Nanobody swaps against a DUF6455 domain-containing protein

Target, a DUF6455 domain-containing protein from Rhodobacterales, possibly one domain of it: MPIDFSVRPLGDPMHHFWLAQSMAKATGVDLVGAMQGGRIAQQDWADMITHCRGCAWAEGCAHWLDAQESGMADVPSDCVNAAVFTGLKT
Starting binder, a nanobody: EVQLVESGGGLVQPGGSLRLSCAASDYTFSDDMIGWYRQAPGKGREFVAAIGLDGPALYADSVKGRFTISRDNSKNTVYLQMNSLRAEDTAVYYCAAFWRETYYHLYWGQGTQVTVSS

A model of the two together, with the target as the first chain:
């Protein structure tokens, strides 16, 4: 069997942008307020999206998000940005 | 059917500015994620910037600090303000939309040429 040492490409930036913004919305994280309050910078947000683009749970994340309506969900532990989102909740 | 129409491309000197516009002709932007990609000759399509209904915008590292994406829902339009343009920014710029109903598909405009002549 041939062995492929290819590095897995990152996911599409716009798709993961949608996932990360939707996760914030579903879990009640106010990204704009956090940024205005200096809790995250624009670079931190860009880094979160880059991190999300490497997530192996992207399809599961999308399905989980489809089930959410209230903005009251706990941040799922499968989210690669869970620690950041949890730290920003108020 | 939704159609995305770009405008504002053209020829500009290095260091110059252009403002691109993207409008939907049959649909009012709402929860959609709208963004810009670009494609230089012989290269793949490259992400540039994106914006949602609210929340912070996202930029590619290569354009941070020079490009600003914004949306004006009253005009059903998304803009890309491009400042400090460089020869490397020469490309066809495509508006792209990510509709909620089509999570796995980007819808593309026809593209607008931006040429930065050194």
């Amino acid at each position: 069997m041939p062995i492929d040492f290819s590095v897995r490409p990152l996911g599409d930036p716009m798709h993961h942008f949608w996932l990360a913004q939707s996760m914030a919305k579903a879990t009640g994280v106010d990204l704009v307020g956090a940024m205005q309050g200096g809790r995250i910078a624009q670079q931190d947000w860009a880094d979160m999206i880059t991190h999300c683009r490497g997530c192996a749970w992207a399809e599961g994340c999308a399905h989980w998000l489809d089930a959410q309506e209230s903005g009251m969900a706990d941040v799922p532990s499968d989210c690669v940005n869970a620690a950041v989102f949890t730290g920003l909740k108020t | 059917e939704v159609q995305l129409v770009e405008s504002g491309g053209g020829l500009v000197q290095p260091g110059g500015s252009l403002r691109l516009s993207c409008a939907a002709s049959d649909y009012t932007f709402s929860d959609d994620m709208i963004g810009w990609y670009r494609q230089a000759p012989g290269k793949g399509r490259e992400f540039v910037a994106a914006i949602g209904l609210d929340g912070p915008a996202l930029y590619a590292d290569s354009v941070k600090g020079r490009f600003t994406i914004s949306r004006d829902n009253s005009k059903n339009t998304v803009y890309l303000q491009m400042n400090s343009l460089r020869a490397e920014d020469t490309a066809v710029y495509y508006c792209a939309a990510f509709w909620r109903e089509t999570y796995y598909h980007l819808y593309w405009g026809q593209g607008t040429q931006v040429t930065v002549s050194s």

Numbering ran sequentially along each chain. Nobody measured binding here: the structures and the effects alike came out of a structure prediction model.

The site was mostly helical and greasy. The target offered Met14, Phe17, Trp18, Leu31, Met35 and Trp45, with polar residues such as Gln21, Gln42 and Asp66 among them. In the starting model, the binder's Met33 (CDR1) lay on Phe17 and Trp18. In CDR2, Pro56 sat against Leu31, Met35 and Trp45, while Leu58 covered Phe17, Ala46 and Ile49. In CDR3, Phe98 met His15 and Trp18, and Tyr103 reached Trp18 and Asp66. Each step was compared with the best design so far, the incumbent.

1. The first swap was Ala96Met, in CDR3. The old alanine only grazed the target's Met14. The interaction between the target and the Ala96Met variant was predicted to suffer, so the incumbent stayed. Met96 did pack against Met14, and the binder's Phe98 joined it there, but Leu106 lost its own contact with that residue. The longer side chain may have crowded its neighbor out.

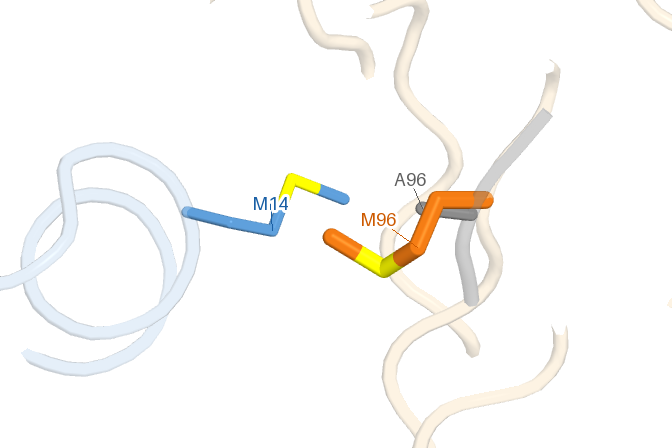
Close-up of Ala96Met, with the old side chain in gray, the new one in orange and the target's Met14 in blue. In every panel, a dashed line is a polar contact in that particular model; the discussion ignores those that don't recur across predictions.

2. Next came Leu58Val/Tyr103Lys. Leu58 covered the target's Phe17, Ala46 and Ile49; Tyr103 packed on Trp18 and Asp66 and hydrogen-bonded to Asp66. Carrying Leu58Val/Tyr103Lys, the binder was probably weaker than the incumbent, on the model's evidence, and the pair was dropped. Val58 kept all three contacts. Lys103 formed a salt bridge with Asp66 but gave up the packing on Trp18, perhaps because it had no aromatic ring to offer. The two effects could not be separated.

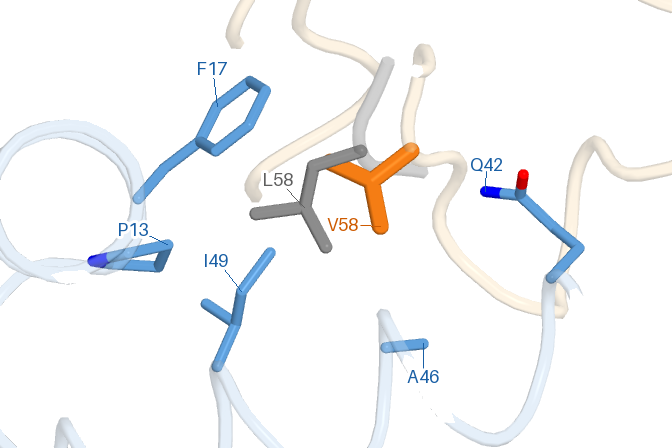
Close-up of Leu58Val, with the target's Pro13, Phe17, Gln42, Ala46 and Ile49.

3. This step was Pro56Ile, in CDR2. Pro56 packed on the target's Leu31, Met35 and Trp45, and its backbone hydrogen-bonded to Trp45. Engagement of the target by the Pro56Ile variant was predicted to intensify, and it became the incumbent. Ile56 lost that hydrogen bond but added Phe17 and Val32 to the residues it packed on. A larger, flexible hydrocarbon side chain probably suited this greasy patch better.

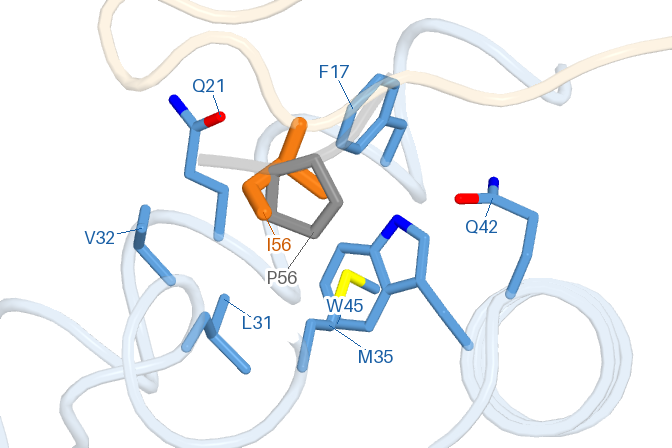
Close-up of Pro56Ile, with the target's Phe17, Gln21, Leu31, Val32, Met35, Gln42 and Trp45.

4. The next swap was Gly35Met, in CDR1, where the glycine just brushed the target's Met14. It seemed, from the prediction, that the Gly35Met variant would bind the target far less strongly than the incumbent, which was kept. The model could not place the variant with confidence, so there were no new contacts to read. Glycine has no side chain, and a likely reason is that methionine's bulk did not fit.

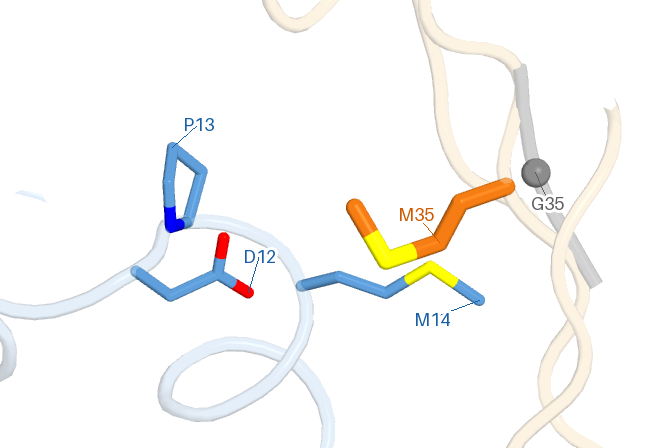
Close-up of Gly35Met, laid onto the earlier design's pose, with the target's Asp12, Pro13 and Met14.

5. Three swaps came together: Ile56Phe/Tyr59Phe/Ala96Ser. Ile56 packed on the target's Phe17, Leu31, Val32, Met35 and Trp45; Tyr59 had no steady contact, and Ala96 only skimmed Met14. Predicted binding outlook for Ile56Phe/Tyr59Phe/Ala96Ser: likely negative. The incumbent stayed. Phe56 kept its neighbors except Val32, and little changed at the other two positions. Elsewhere Met33 let go of Met14. The trio alone could not show which swap mattered.

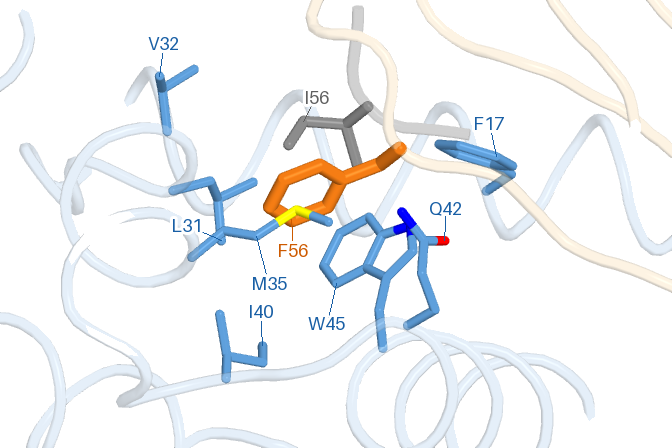
Close-up of Ile56Phe, with the target's Phe17, Leu31, Val32, Met35, Ile40, Gln42 and Trp45.

6. Ile56Phe was then tried by itself, against the same incumbent and the same five contacts of Ile56. The interaction between the target and the Ile56Phe variant was again predicted to suffer, and isoleucine was retained. Phe56 still lay on Leu31, Val32, Met35 and Trp45, but not on Phe17. So this swap was unfavorable in its own right. The contacts explained only part of that; the ring's extra bulk may have been a poorer fit.

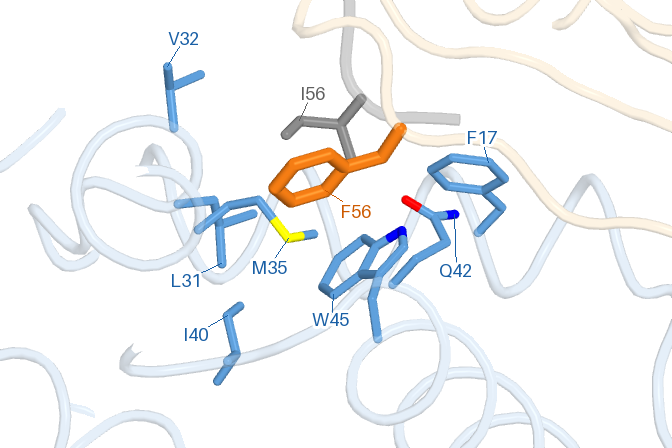
Close-up of Ile56Phe alone, with the target's Phe17, Leu31, Val32, Met35, Ile40, Gln42 and Trp45.

7. The swap here was Met33Ile, in CDR1. Met33 packed on the target's Met14, Phe17, Trp18 and Gln21. Carrying Met33Ile, the binder was probably stronger than the incumbent, by the model's estimate, and the swap was carried forward. Ile33 held on to Met14, Phe17 and Trp18 but released Gln21, and some packing by Ile56 and Tyr104 was lost too. The contact list did not account for the gain, though a compact, greasy residue was at least compatible with those three neighbors.

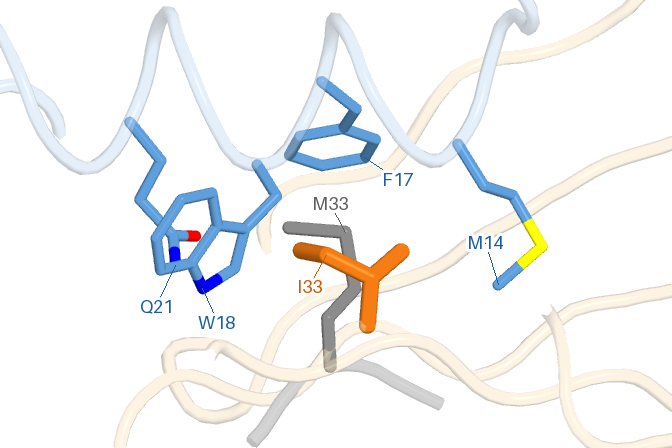
Close-up of Met33Ile, with the target's Met14, Phe17, Trp18 and Gln21.

8. This step combined Gly35Glu/Leu58Ile/Arg100Gly. Gly35 lightly touched the target's Met14, Leu58 covered Phe17, Ala46 and Ile49, and Arg100 packed on Trp18 and formed a salt bridge with Asp66. Engagement of the target by this variant was predicted to wane sharply, and the incumbent stayed. No confident placement emerged for any of the three. Bringing a charge in at position 35 and removing one opposite Asp66 were both plausible causes, but the step could not divide the blame.

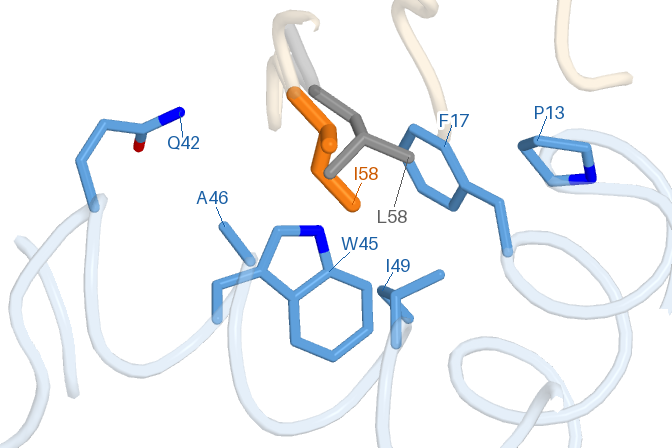
Close-up of Leu58Ile, laid onto the earlier design's pose, with the target's Pro13, Phe17, Gln42, Trp45, Ala46 and Ile49.

9. Next was Ile33Tyr/Arg100Tyr/Leu106Val. Ile33 packed on the target's Met14, Phe17 and Trp18; Arg100 had its Trp18 packing and Asp66 salt bridge; Leu106 packed on Met14. It seemed, in the model, that this variant would bind the target less strongly than the incumbent, which stayed. Tyr33 exchanged Met14 for Gln21. Tyr100 packed on Trp18 and Asp66, and its side chain hydrogen-bonded to the backbone of Ala62. Val106 had no steady contact, perhaps because it was too short. Met14 was thus less well covered, whichever swap weighed most.

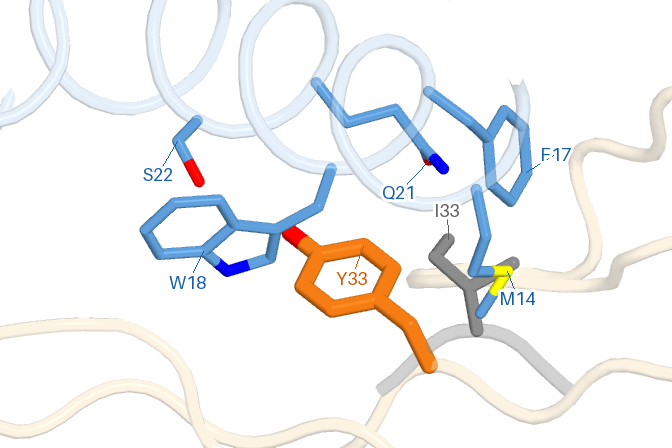
Close-up of Ile33Tyr, with the target's Met14, Phe17, Trp18, Gln21 and Ser22.

10. The swaps were Gly35Trp/Ala96Met/Phe98Tyr. Gly35 barely met the target's Met14, Ala96 packed on it, and Phe98 lay on Met14, His15 and Trp18. Predicted binding outlook for Gly35Trp/Ala96Met/Phe98Tyr: likely negative, and strongly so. The incumbent stayed. Again the model gave no trustworthy placement, so no contacts could be compared. Tryptophan's size in place of glycine was one likely problem, but the three were not separated.

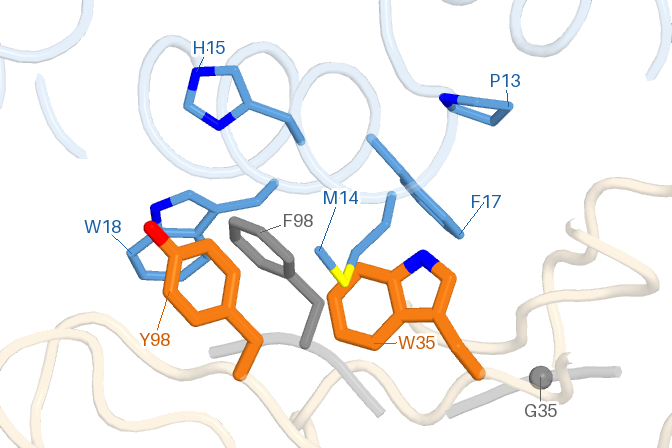
Close-up of Phe98Tyr and Gly35Trp, with the target's Pro13, Met14, His15, Phe17 and Trp18.

11. Three CDR2 swaps followed: Gly52Asn/Leu53Ile/Ala57Thr. Gly52 only grazed the target's Phe17 and Gln21, Leu53 had no steady contact, and the backbone of Ala57 hydrogen-bonded to Gln42. The interaction between the target and this variant was predicted to benefit, and all three swaps were carried forward. Asn52 packed on Phe17 and hydrogen-bonded to Gln21. Thr57 kept the backbone bond and added a side-chain one to Gln42. Polar side chains meeting polar glutamines probably helped; Ile53 still touched nothing steadily.

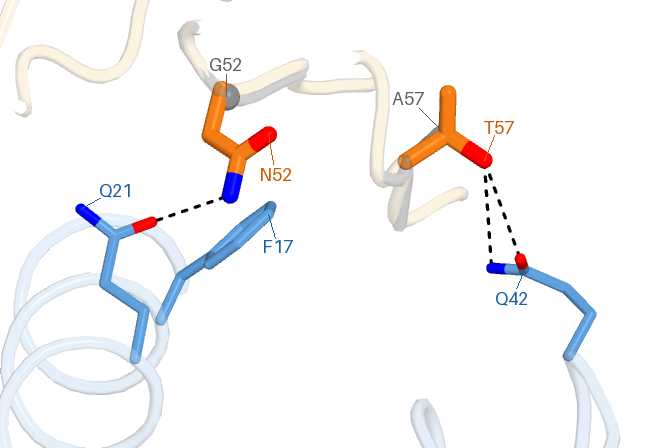
Close-up of Ala57Thr and Gly52Asn, with the target's Phe17, Gln21 and Gln42.

12. This step was Ile34Leu/Leu106Phe. Ile34 had only a faint contact with the target's Met14, while Leu106 packed on it. Carrying Ile34Leu/Leu106Phe, the binder was probably no different from the incumbent, as modelled, and the incumbent stayed. Leu34 behaved as before. Phe106 kept Met14 and added Asp12, a reach its larger ring would allow, but the extra contact brought no clear predicted gain.

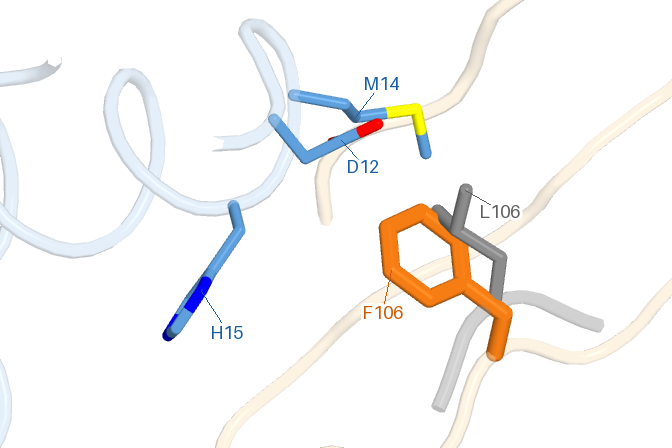
Close-up of Leu106Phe, with the target's Asp12, Met14 and His15.

13. The pair here was Gly35Phe/Thr57Gly. Gly35 touched the target's Met14 weakly; Thr57 hydrogen-bonded to Gln42 through both backbone and side chain. Engagement of the target by the Gly35Phe/Thr57Gly variant was predicted to wane severely, and the incumbent stayed. Phe35 did pack on Met14, but Ile33 lost that residue and Ile56 lost Phe17. Gly57, without a side chain, kept only weak contacts. Displacement by the new ring was a reasonable guess, though the pair shared the result.

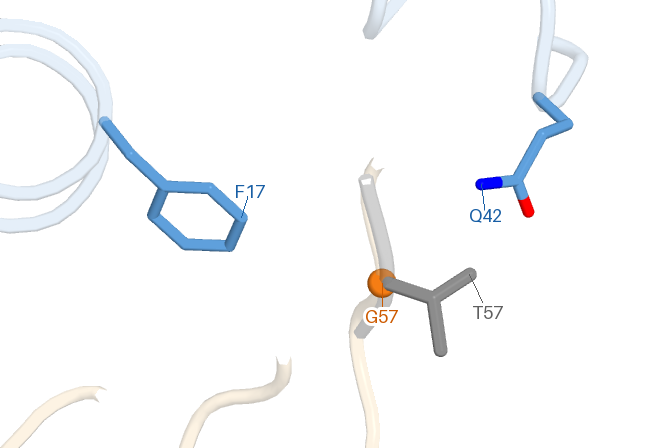
Close-up of Thr57Gly, with the target's Phe17 and Gln42.

14. Next came Ile33Thr/Gly35Leu/Phe98Leu. Ile33 packed on the target's Met14, Phe17, Trp18 and Gln21, Gly35 skimmed Met14, and Phe98 packed on His15 and Trp18. It seemed, on prediction, that this variant would bind the target far less strongly than the incumbent, which was kept. Thr33 hydrogen-bonded to Gln21 but packed only on Phe17. Leu35 packed on Met14, and Leu98 traded His15 for Met14. Threonine's smaller, more polar side chain may have covered the greasy surface poorly, but the swaps were not tested apart.

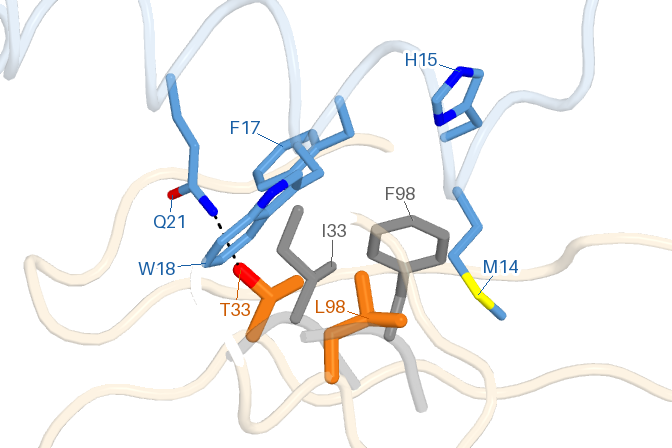
Close-up of Ile33Thr and Phe98Leu, with the target's Met14, His15, Phe17, Trp18 and Gln21.

15. The pair was Ala50Val/Phe98Met. Ala50 packed on the target's Met14 and Phe17, and Phe98 on His15 and Trp18. Predicted binding outlook for Ala50Val/Phe98Met: likely positive. Both swaps were carried forward. Val50 and Met98 kept the same partners as the residues they replaced. Elsewhere Tyr104 gained packing on Trp18 and a backbone hydrogen bond to His15, while Lys64 lost its bond to Gln43. Valine's slightly larger greasy surface may have filled the site better, but neither swap could claim the gain alone.

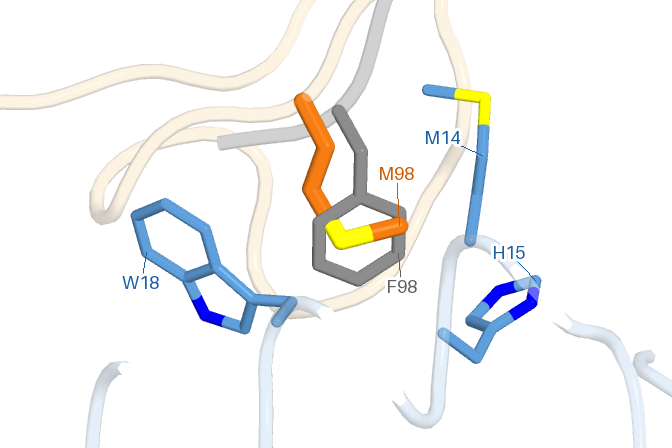
Close-up of Phe98Met, with the target's Met14, His15 and Trp18.

16. This step was Ile33Arg/Asp54Arg/Tyr103Phe. Ile33 packed on the target's Met14, Phe17 and Trp18, Asp54 packed on Val32, and Tyr103 had no steady contact. The interaction between the target and this variant was predicted to suffer badly, and the incumbent stayed. Arg33 lost Met14, Arg54 kept Val32, and Phe103 still touched nothing steadily. Phe47 and Ala96 also lost Met14. A charge placed at greasy position 33 was a likely contributor, but not an isolated one.

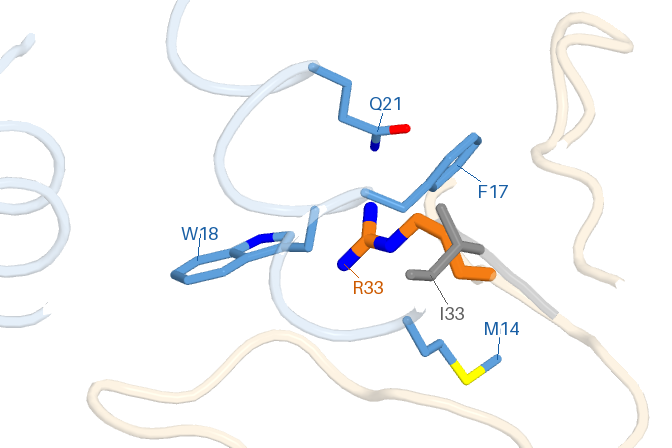
Close-up of Ile33Arg, with the target's Met14, Phe17, Trp18 and Gln21.

17. Three CDR3 swaps came next: Trp99Leu/Arg100Leu/Tyr104Asp. Trp99 and Arg100 had only light contacts. Tyr104 packed on the target's Trp18, Leu19, Ala62 and Asp66; its side chain hydrogen-bonded to Asp66 and to the backbone of Ala62, and its own backbone to His15. Carrying these swaps, the binder was probably weaker than the incumbent, according to the model, and the incumbent stayed. Leu100 packed on Trp18, but Asp104 retained just a faint touch on His15. A small, negative residue near Asp66 was a poor substitute on charge and size alike.

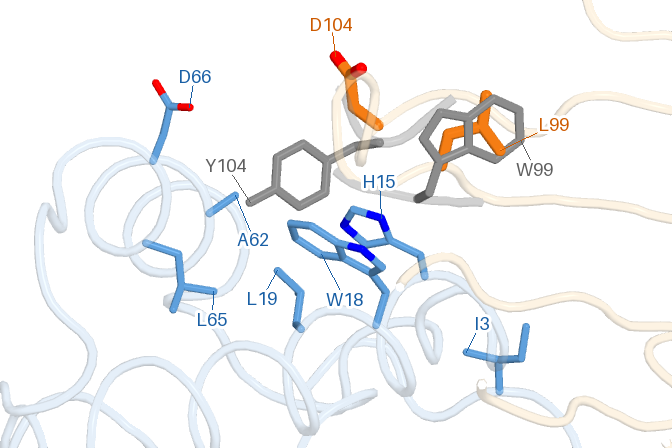
Close-up of Tyr104Asp and Trp99Leu, with the target's Ile3, His15, Trp18, Leu19, Ala62, Leu65 and Asp66.

18. The last step was Arg100Lys/Tyr103Gly/Tyr104Phe. Arg100 again made light contacts, Tyr103 none that were steady, and Tyr104 the same broad set as before. Engagement of the target by this variant was predicted to persist essentially unchanged, so the incumbent stayed. Phe104 lost both side-chain hydrogen bonds but kept the backbone bond to His15 and packed on His15, Trp18, Leu19 and Ala62. The retained ring probably preserved much of the contact.

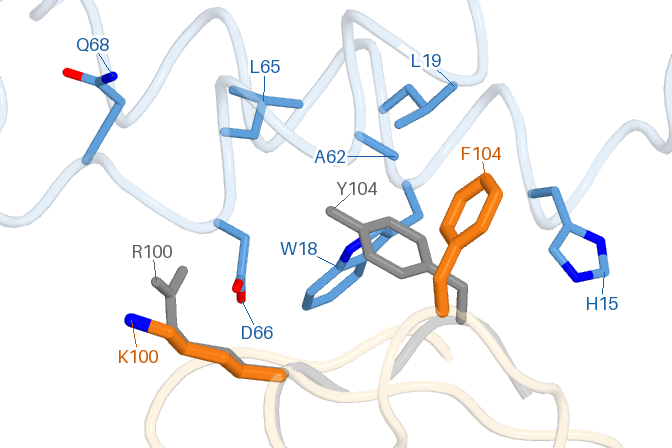
Close-up of Tyr104Phe and Arg100Lys, with the target's His15, Trp18, Leu19, Ala62, Leu65, Asp66 and Gln68.

The overall best was therefore the design from step 15, predicted to bind far more strongly than the start. It carried Met33Ile, Ala50Val, Gly52Asn, Leu53Ile, Pro56Ile, Ala57Thr and Phe98Met.

Final binder: EVQLVESGGGLVQPGGSLRLSCAASDYTFSDDIIGWYRQAPGKGREFVAVINIDGITLYADSVKGRFTISRDNSKNTVYLQMNSLRAEDTAVYYCAAMWRETYYHLYWGQGTQVTVSS

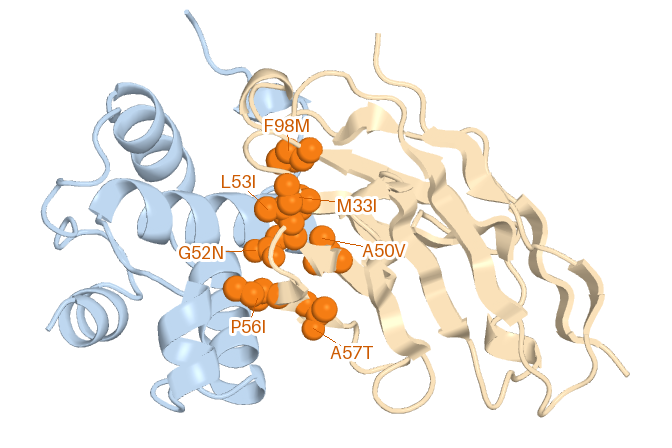
The whole final complex, with the target in pale blue, the binder in pale orange and the side chains that differ from the start as orange spheres.

What, then, did this target want from a binder? The predictions favored greasy side chains of the right size across CDR1 and CDR2. At 56, isoleucine was preferred to both proline and phenylalanine, each in a direct comparison. At 33, isoleucine was preferred to methionine; tyrosine, threonine and arginine appeared only in losing combinations. Leu58 covered Phe17, Ala46 and Ile49, and neither combination that changed it did well. Valine at 50 and methionine at 98 arrived together, so their credit stayed shared.

Polar groups seemed useful where the target offered polar partners: Asn52 facing Gln21 and, less certainly, Thr57 near Gln42, whose side-chain bond was absent from the final model. At 104, an aromatic ring looked valuable against Trp18, Leu19 and Ala62, whereas aspartate fared poorly in company. Leu106 and phenylalanine both served against Met14.

The clearest thing to avoid was any side chain at 35. Methionine alone was predicted to be far worse, and every combination that replaced this glycine fell just as hard. Methionine at 96 was also unfavorable by itself, so a small residue looked safer there. Charge at 33 remained a suspect rather than a proven fault.